# Reshaping an antibody interface on a Pseudomonas DUF551 protein

The antibody Fv studied here covers a surface of a Pseudomonas DUF551 domain-containing protein where strands bearing aromatic side chains meet loops rich in aspartate. All structures and binding outcomes described here are computed, not measured.

Target sequence: MSDWIKCSERLPPIRQHVLAYRLGRKTNDGPFFAMTCGNEHRPWRYIDGDRCDITPTHWQPLPSPPTE

Starting Fv: VH: EVQLVESGGGLVKPGGSLRLSCAASGFTVSSSNMHWVRQTPEKRLEWVATITSGGGTTYFPDSVKGRFTISRDNAKNSLYLQMNSLRAEDTAVYYCARQVVRFVGSSNIILKVWGQGTTVTVSS VL: DIVMTQTPLSLSVTPGQPASISCKSSQRLVDSNGYNALNWYLQKPGQSPQLLIYYASRRASGVPDRFSGSGSGTDFTLKISRVEAEDVGVYYCMQGLQYPVTFGGGTKVEIK

Predicted complex (target, then binder):
Amino acid sequence: MSDWIKCSERLPPIRQHVLAYRLGRKTNDGPFFAMTCGNEHRPWRYIDGDRCDITPTHWQPLPSPPTE
Amino acid sequence: EVQLVESGGGLVKPGGSLRLSCAASGFTVSSSNMHWVRQTPEKRLEWVATITSGGGTTYFPDSVKGRFTISRDNAKNSLYLQMNSLRAEDTAVYYCARQVVRFVGSSNIILKVWGQGTTVTVSS
Amino acid sequence: DIVMTQTPLSLSVTPGQPASISCKSSQRLVDSNGYNALNWYLQKPGQSPQLLIYYASRRASGVPDRFSGSGSGTDFTLKISRVEAEDVGVYYCMQGLQYPVTFGGGTKVEIK
């Protein structure tokens, strides 16, 4: 199965749509569709363009579209 | 930046008709469920119409069903509310609103972006 | 229809003091995936409504952390830990679970 990538290790390419998740101490948030925008302090946006109110801890790429 | 701007409000006599417009910018109007919500003089909020993304399915409360229709024009990136057989009770500020999606698997209605509103007064 | 009942109708709050607003629904607001379909809005004087809280407890982007939402099922609460002058306005809850979409009657918050 695909592994989640820690945001602390690396962020996805800018504007790439990904699946994001916040793994917290007491609660978790997600998954949700998101992207990064190049703002190093608050880089995450929902794919509708709104800034994320949730800071993800992990992400993974979306699967490639089917070829058949 | 996502913005919604309503227009077309005014004074109309009971039984009359009025068409409200909502110009969208920063997103494609057909990509989201879009809503009309009105605020009465008593400051109550009432939902009055929805058009879904893609398929164009519409929803209305009983208070306006059969009198109001909702549509969009993708070429103008605009949302419309046609109001017929207007009554005094329809007097309100009318807002258009964009529904947003947050967590995967949730279908809950979340109205994030609202316009500034346009005033409709129905009076003899 | 799901009836949304807010209490109190109004609050006068000394600046810096907490405020608490209750919203009760006539039906459970939990969707099939376990999310509570309860939103909170603030309408400041002369402005349109703005989203504060979604899913009962999640702060929307840009909303200060002095706002918190809690509750589940049919009983929900919005709390402001320390009311500031910019928090004046009318607060509404809304259920987004089913049509017709319905709002609470509003709670006016004022500074005294």

Numbering is sequential along each chain. Antibody residues carry a VH or VL label, and unlabelled residues belong to the target.

At the start, CDR-H3 lies against the target from Asp29 to Phe33 and also reaches Tyr46, Asp48, Asp50 and Ile54. VL meets Asp29, Tyr46 and Asp53. Each variant is built on and compared with the current lead, initially the starting Fv.

## Variant 1: VL R58E

VL R58E weakens the modelled interaction. In CDR-L2, VL Arg58 forms a salt bridge with Asp29, although it sits near the similarly charged Arg22. The glutamate variant cannot be placed reliably, which suggests that facing Asp29 with an acid costs more than easing repulsion from Arg22 gains.

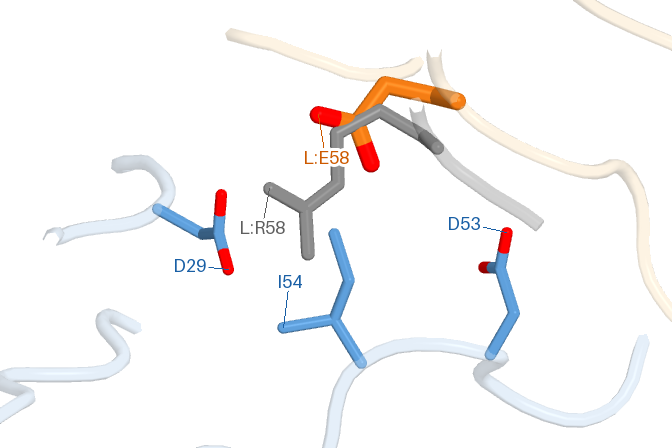
VL R58E near Asp29, Asp53 and Ile54, with the old side chain gray, the new one orange and target residues blue. Dashes in these pictures mark polar contacts in a single prediction; some don't hold up in repeat predictions, and the text doesn't count them.

## Variant 2: VH V100H/V104W

With VH V100H/V104W in CDR-H3, the modelled interaction gets much weaker. VH Val100 only grazes Asp48, whereas VH Val104 packs against Pro31, Phe32 and Phe33 and shares a backbone hydrogen bond with Pro31. No dependable binding mode emerges. Tryptophan may be too bulky here, but the mutations are not separated.

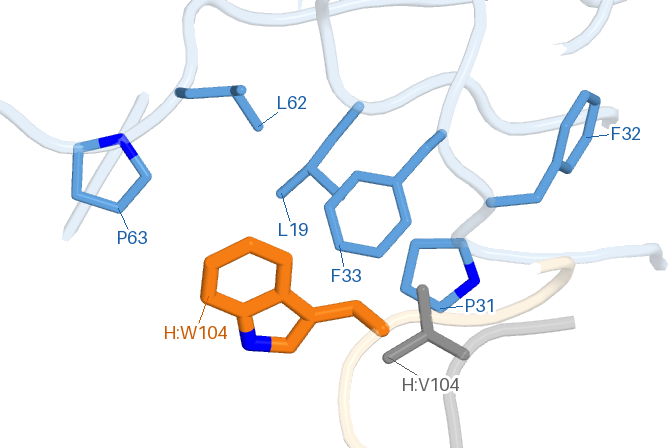
VH V104W among Leu19, Pro31, Phe32 and Phe33.

## Variant 3: VH R102W

VH R102W makes the modelled interaction far weaker. VH Arg102, in CDR-H3, rests on Tyr46 while forming salt bridges with Asp48 and Asp50. Tryptophan offers a flat face but no charge, a likely reason the variant has no well-defined placement.

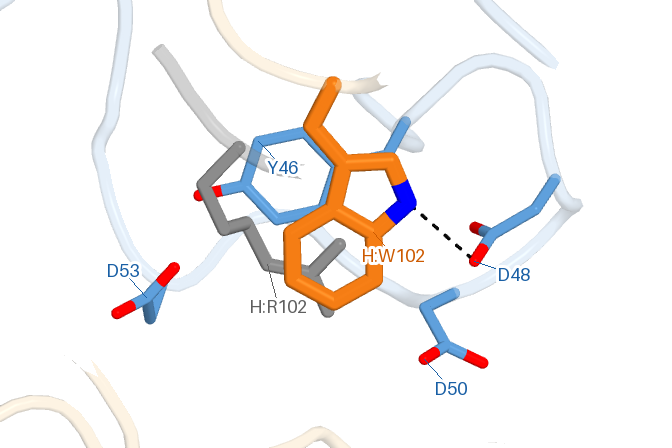
VH R102W beside Tyr46, Asp48, Asp50 and Asp53.

## Variant 4: VH K112R/VL R58H

The modelled interaction gets stronger with VH K112R/VL R58H, which becomes the current lead. In CDR-H3, VH Arg112 keeps the lysine's salt bridge to Asp50. VL His58 trades the salt bridge with Asp29 for a hydrogen bond and adds packing against Ile54. A mostly neutral histidine probably also eases repulsion from Arg22, though either mutation could supply the gain.

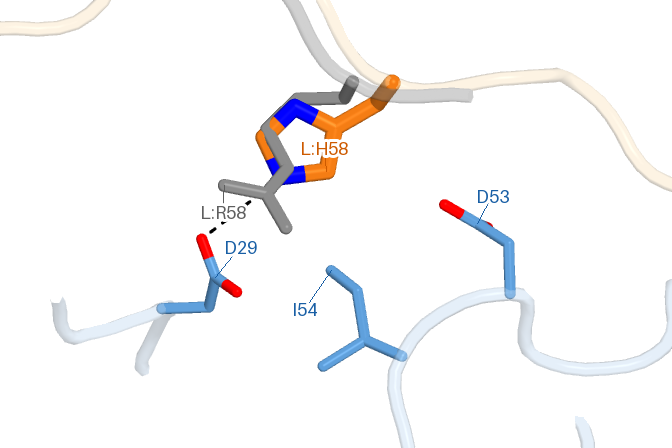
VL R58H near Asp29, Asp53 and Ile54.

## Variant 5: VH V100H/VL Y54W

Combining VH V100H with VL Y54W gives a weaker modelled interaction. VH His100 gains a hydrogen bond to Asp48. In the framework, VL Trp54 lies against Asp53 and Ile54 but loses the tyrosine's hydrogen bonds to Tyr46 and Asp53. Losing that hydroxyl plausibly outweighs the new contacts.

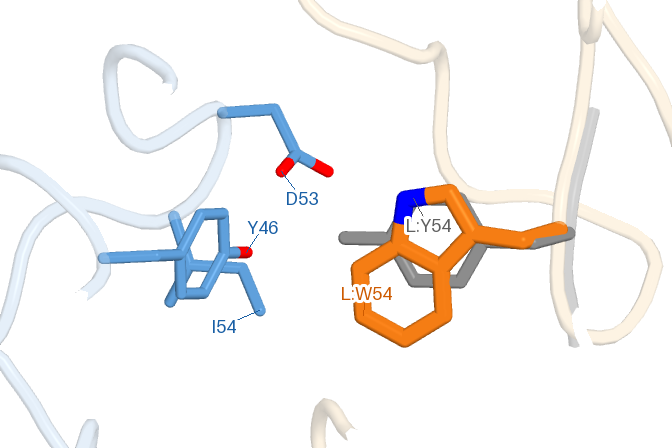
VL Y54W beside Tyr46, Asp53 and Ile54.

## Variant 6: VH V104Y

VH V104Y sharply weakens the modelled interaction and leaves the binding geometry uncertain. Valine fits against Pro31, Phe32 and Phe33 with its backbone close enough to hydrogen-bond to Pro31. A larger side chain probably forces the backbones apart, which would also fit the earlier tryptophan result.

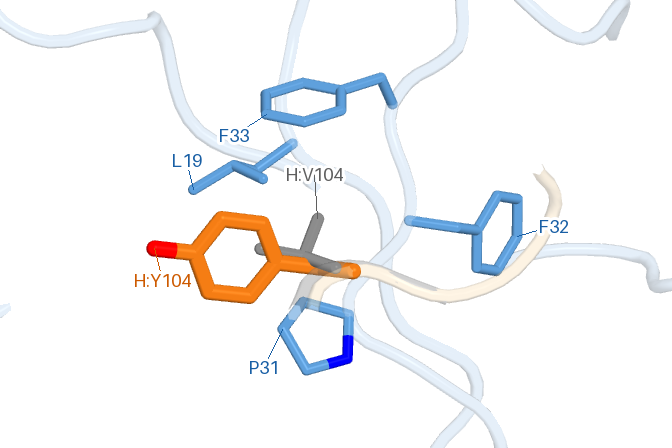
VH V104Y among Leu19, Pro31, Phe32 and Phe33.

## Variant 7: VH R102W

VH R102W, now made in the lead from variant 4, again leaves the modelled interaction much weaker. No reliable complex is predicted. Arginine at VH position 112 apparently cannot make up for the salt bridges from VH Arg102 to Asp48 and Asp50.

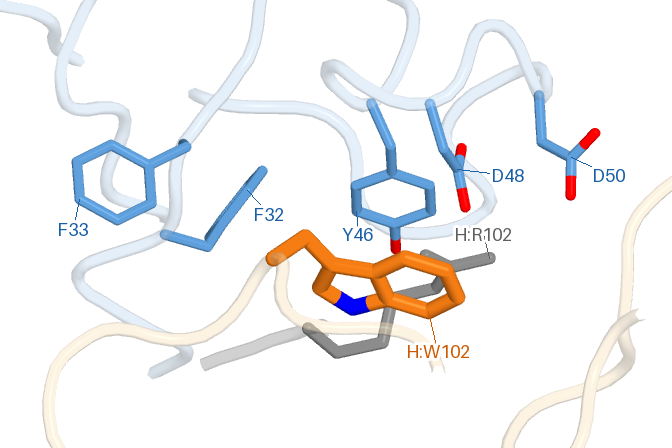
VH R102W with Phe32, Phe33, Tyr46, Asp48 and Asp50.

## Variant 8: VH N108Q/VL A56G

VH N108Q/VL A56G strengthens the modelled interaction, and both mutations are carried forward. Neither position, in CDR-H3 and CDR-L2 respectively, touches the target consistently before or after, so contacts do not explain the gain. An effect on loop shape is possible.

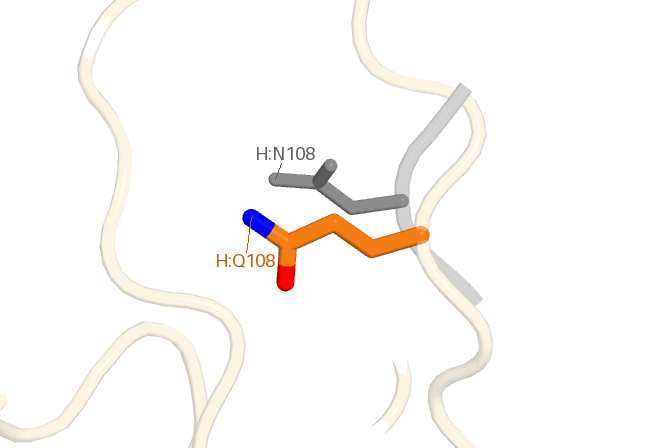
VH N108Q, with no target residue close enough to show.

## Variant 9: VH F103Y/VL Y35P

The modelled interaction becomes far weaker with VH F103Y/VL Y35P, and the Fv cannot be positioned with confidence. VH Phe103 in CDR-H3 packs against Asp29, Gly30, Phe32 and Ile54, while VL Tyr35 in CDR-L1 just brushes Gly30. The added hydroxyl may crowd the site, or proline may distort its loop.

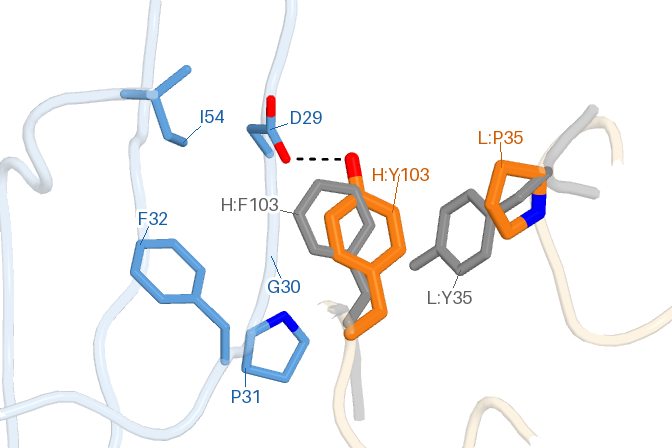
VH F103Y/VL Y35P near Asp29, Gly30, Phe32 and Ile54.

## Variant 10: VH F103I

VH F103I yields a stronger modelled interaction and joins the current lead. Of the phenylalanine's contacts, isoleucine keeps only Gly30. However, VL Tyr35 gains a hydrogen bond to Asp29, and VL His58 now packs against that same residue. The smaller side chain seems to let VL settle onto the target loop, so a mutation's neighbours deserve inspection too.

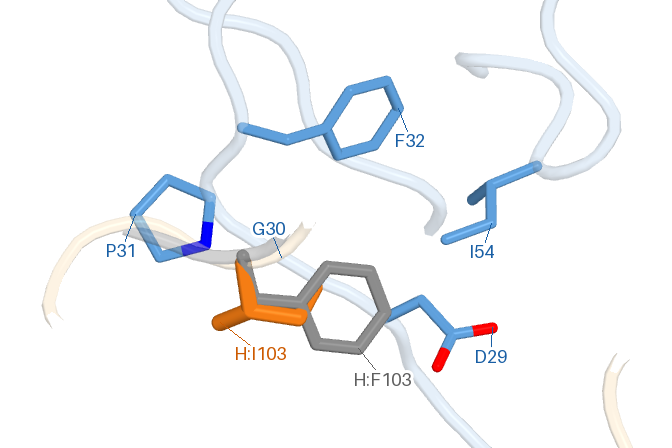
VH F103I beside Asp29, Gly30, Phe32 and Ile54.

## Variant 11: VL Y35R

After VL Y35R, the modelled interaction is much weaker. VL Tyr35 hydrogen-bonds to Asp29 and the backbone of Gly30, whereas arginine bonds to the backbone of Asn28 instead. A positive charge near an aspartate does not guarantee a salt bridge, and the tyrosine's geometry appears to matter more.

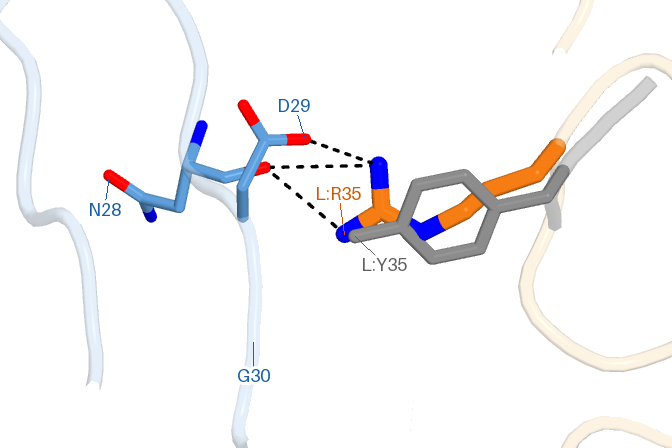
VL Y35R near Asn28, Asp29 and Gly30.

## Variant 12: VH I103Y/V104M

VH I103Y/V104M greatly weakens the modelled interaction, with no trustworthy placement. Both mutations enlarge side chains that lie along the stretch from Gly30 to Phe33. Crowding would agree with earlier results at both positions, although their shares cannot be told apart.

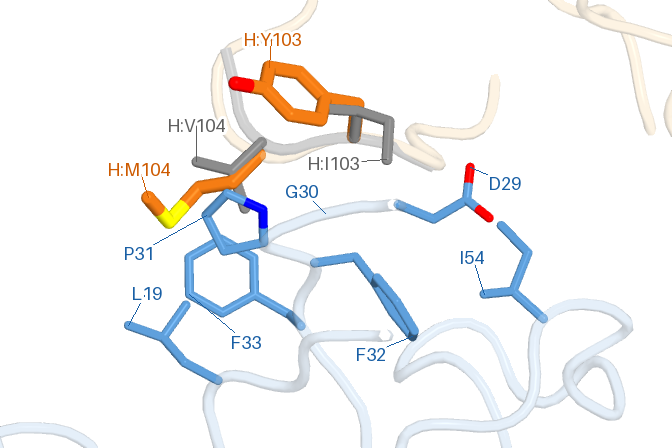
VH I103Y/V104M with Leu19, Ile54 and the stretch from Asp29 to Phe33.

## Variant 13: VH R102F/R112L

A far weaker modelled interaction follows VH R102F/R112L, and the binding mode is unresolved. VH Arg102 pairs with Asp48 and Asp50, and VH Arg112 with Asp50. Hydrophobic replacements presumably leave these carboxylates without charged partners.

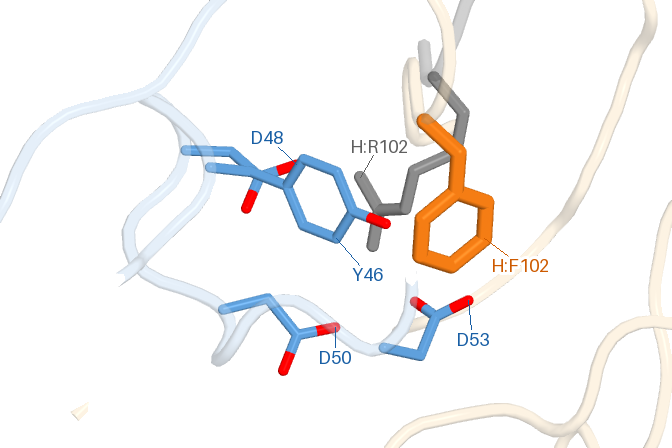
VH R102F, overlaid on the current lead's pose, near Tyr46, Asp48, Asp50 and Asp53.

## Variant 14: VH R112K

Restoring lysine with VH R112K makes the modelled interaction weaker. Both residues form a salt bridge with Asp50, so the contacts alone do not explain the difference. Arginine's broad guanidinium group may engage the carboxylate better, and it probably contributes to the gain in variant 4.

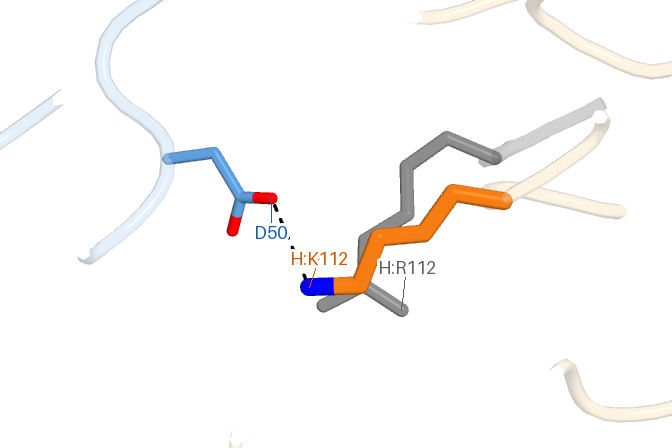
VH R112K beside Asp50.

## Variant 15: VH R98N/V101H

VH R98N/V101H leaves the modelled interaction essentially unchanged and is not carried forward. Both original CDR-H3 residues merely skim Asp48, and neither replacement makes a lasting contact. These positions appear peripheral.

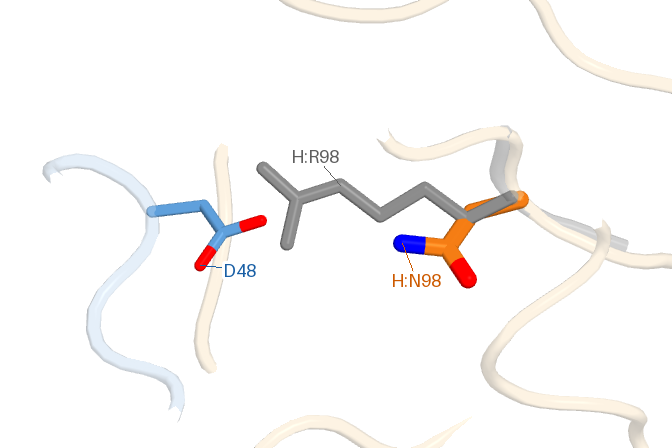
VH R98N near Asp48.

## Variant 16: VH I103F/R112K

With VH I103F/R112K, the modelled interaction gets much weaker. Lysine keeps the salt bridge to Asp50 and phenylalanine regains Asp29, Phe32 and Ile54, but VL Tyr35 loses its hydrogen bond to Asp29. The drop exceeds that of VH R112K alone, supporting the idea that the ring obstructs a more useful VL contact.

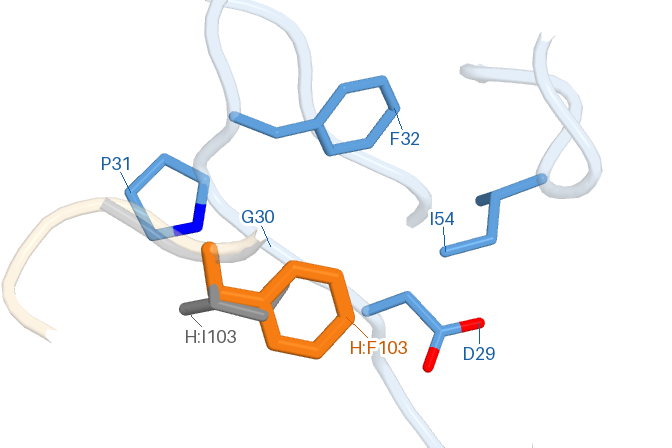
VH I103F beside Asp29, Gly30, Phe32 and Ile54.

## Variant 17: VL H58E

VL H58E weakens the modelled interaction severely, and no convincing complex results. Histidine hydrogen-bonds to Asp29 and nestles against it and Ile54. As in variant 1, glutamate probably brings repulsion from Asp29.

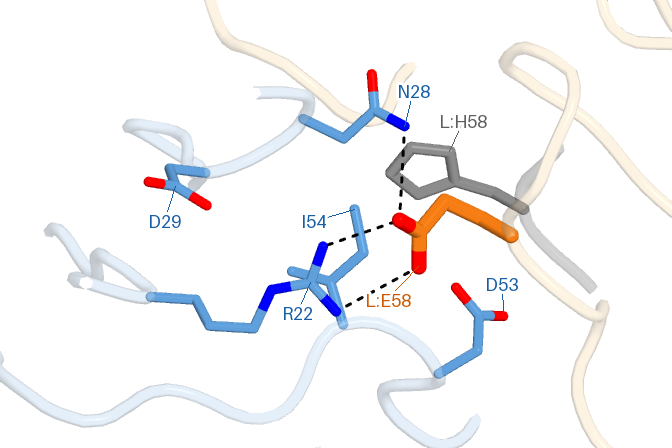
VL H58E among Arg22, Asn28, Asp29, Asp53 and Ile54.

## Variant 18: VH R102Y/VL S61D

The modelled interaction is far weaker for VH R102Y/VL S61D, whose orientation is uncertain. VL Ser61 in CDR-L2 touches Arg51, where an aspartate could in principle pair. Tyrosine, however, removes the charge facing Asp48 and Asp50. Given the VH R102W results, that is the likelier cause, though VL S61D is not tested alone.

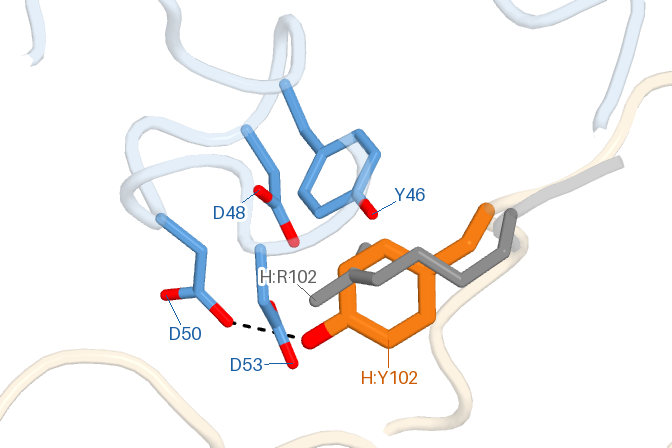
VH R102Y beside Tyr46, Asp48, Asp50 and Asp53.

## The resulting design

The best design is variant 10, carrying VH F103I/N108Q/K112R and VL A56G/R58H. Its modelled interaction is much stronger than that of the starting Fv, and its interface is predicted with moderate confidence.

Final Fv: VH: EVQLVESGGGLVKPGGSLRLSCAASGFTVSSSNMHWVRQTPEKRLEWVATITSGGGTTYFPDSVKGRFTISRDNAKNSLYLQMNSLRAEDTAVYYCARQVVRIVGSSQIILRVWGQGTTVTVSS VL: DIVMTQTPLSLSVTPGQPASISCKSSQRLVDSNGYNALNWYLQKPGQSPQLLIYYGSHRASGVPDRFSGSGSGTDFTLKISRVEAEDVGVYYCMQGLQYPVTFGGGTKVEIK

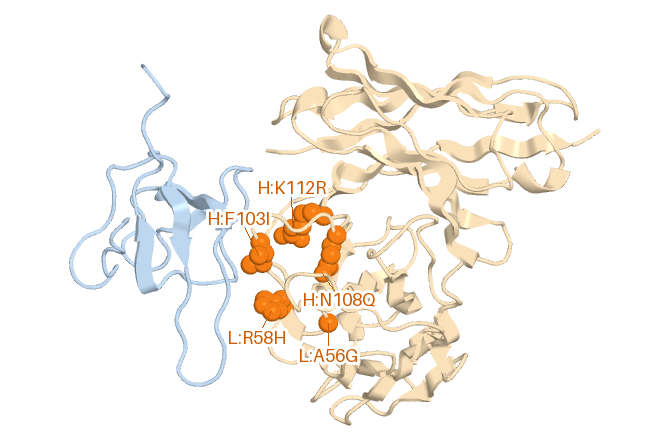
The whole final complex, with the target pale blue, the Fv pale orange and side chains that differ from the start as orange spheres.

## What this target wants from a binder

The predictions favor positive charge facing Asp48 and Asp50. VH Arg102 pairs with both while resting on Tyr46, and arginine does better than lysine at VH position 112. Along Gly30 to Phe33 they favor compact, branched side chains: VH Val104, with its backbone hydrogen bond to Pro31, and VH Ile103, which appears to leave room for VL.

On VL, they favor rings that can form hydrogen bonds, with VL Tyr35 and VL His58 at Asp29 and probably VL Tyr54 at Tyr46 and Asp53. They argue against aromatic replacements for VH Arg102, extra bulk at VH positions 103 and 104, arginine at VL position 35 and glutamate at VL position 58.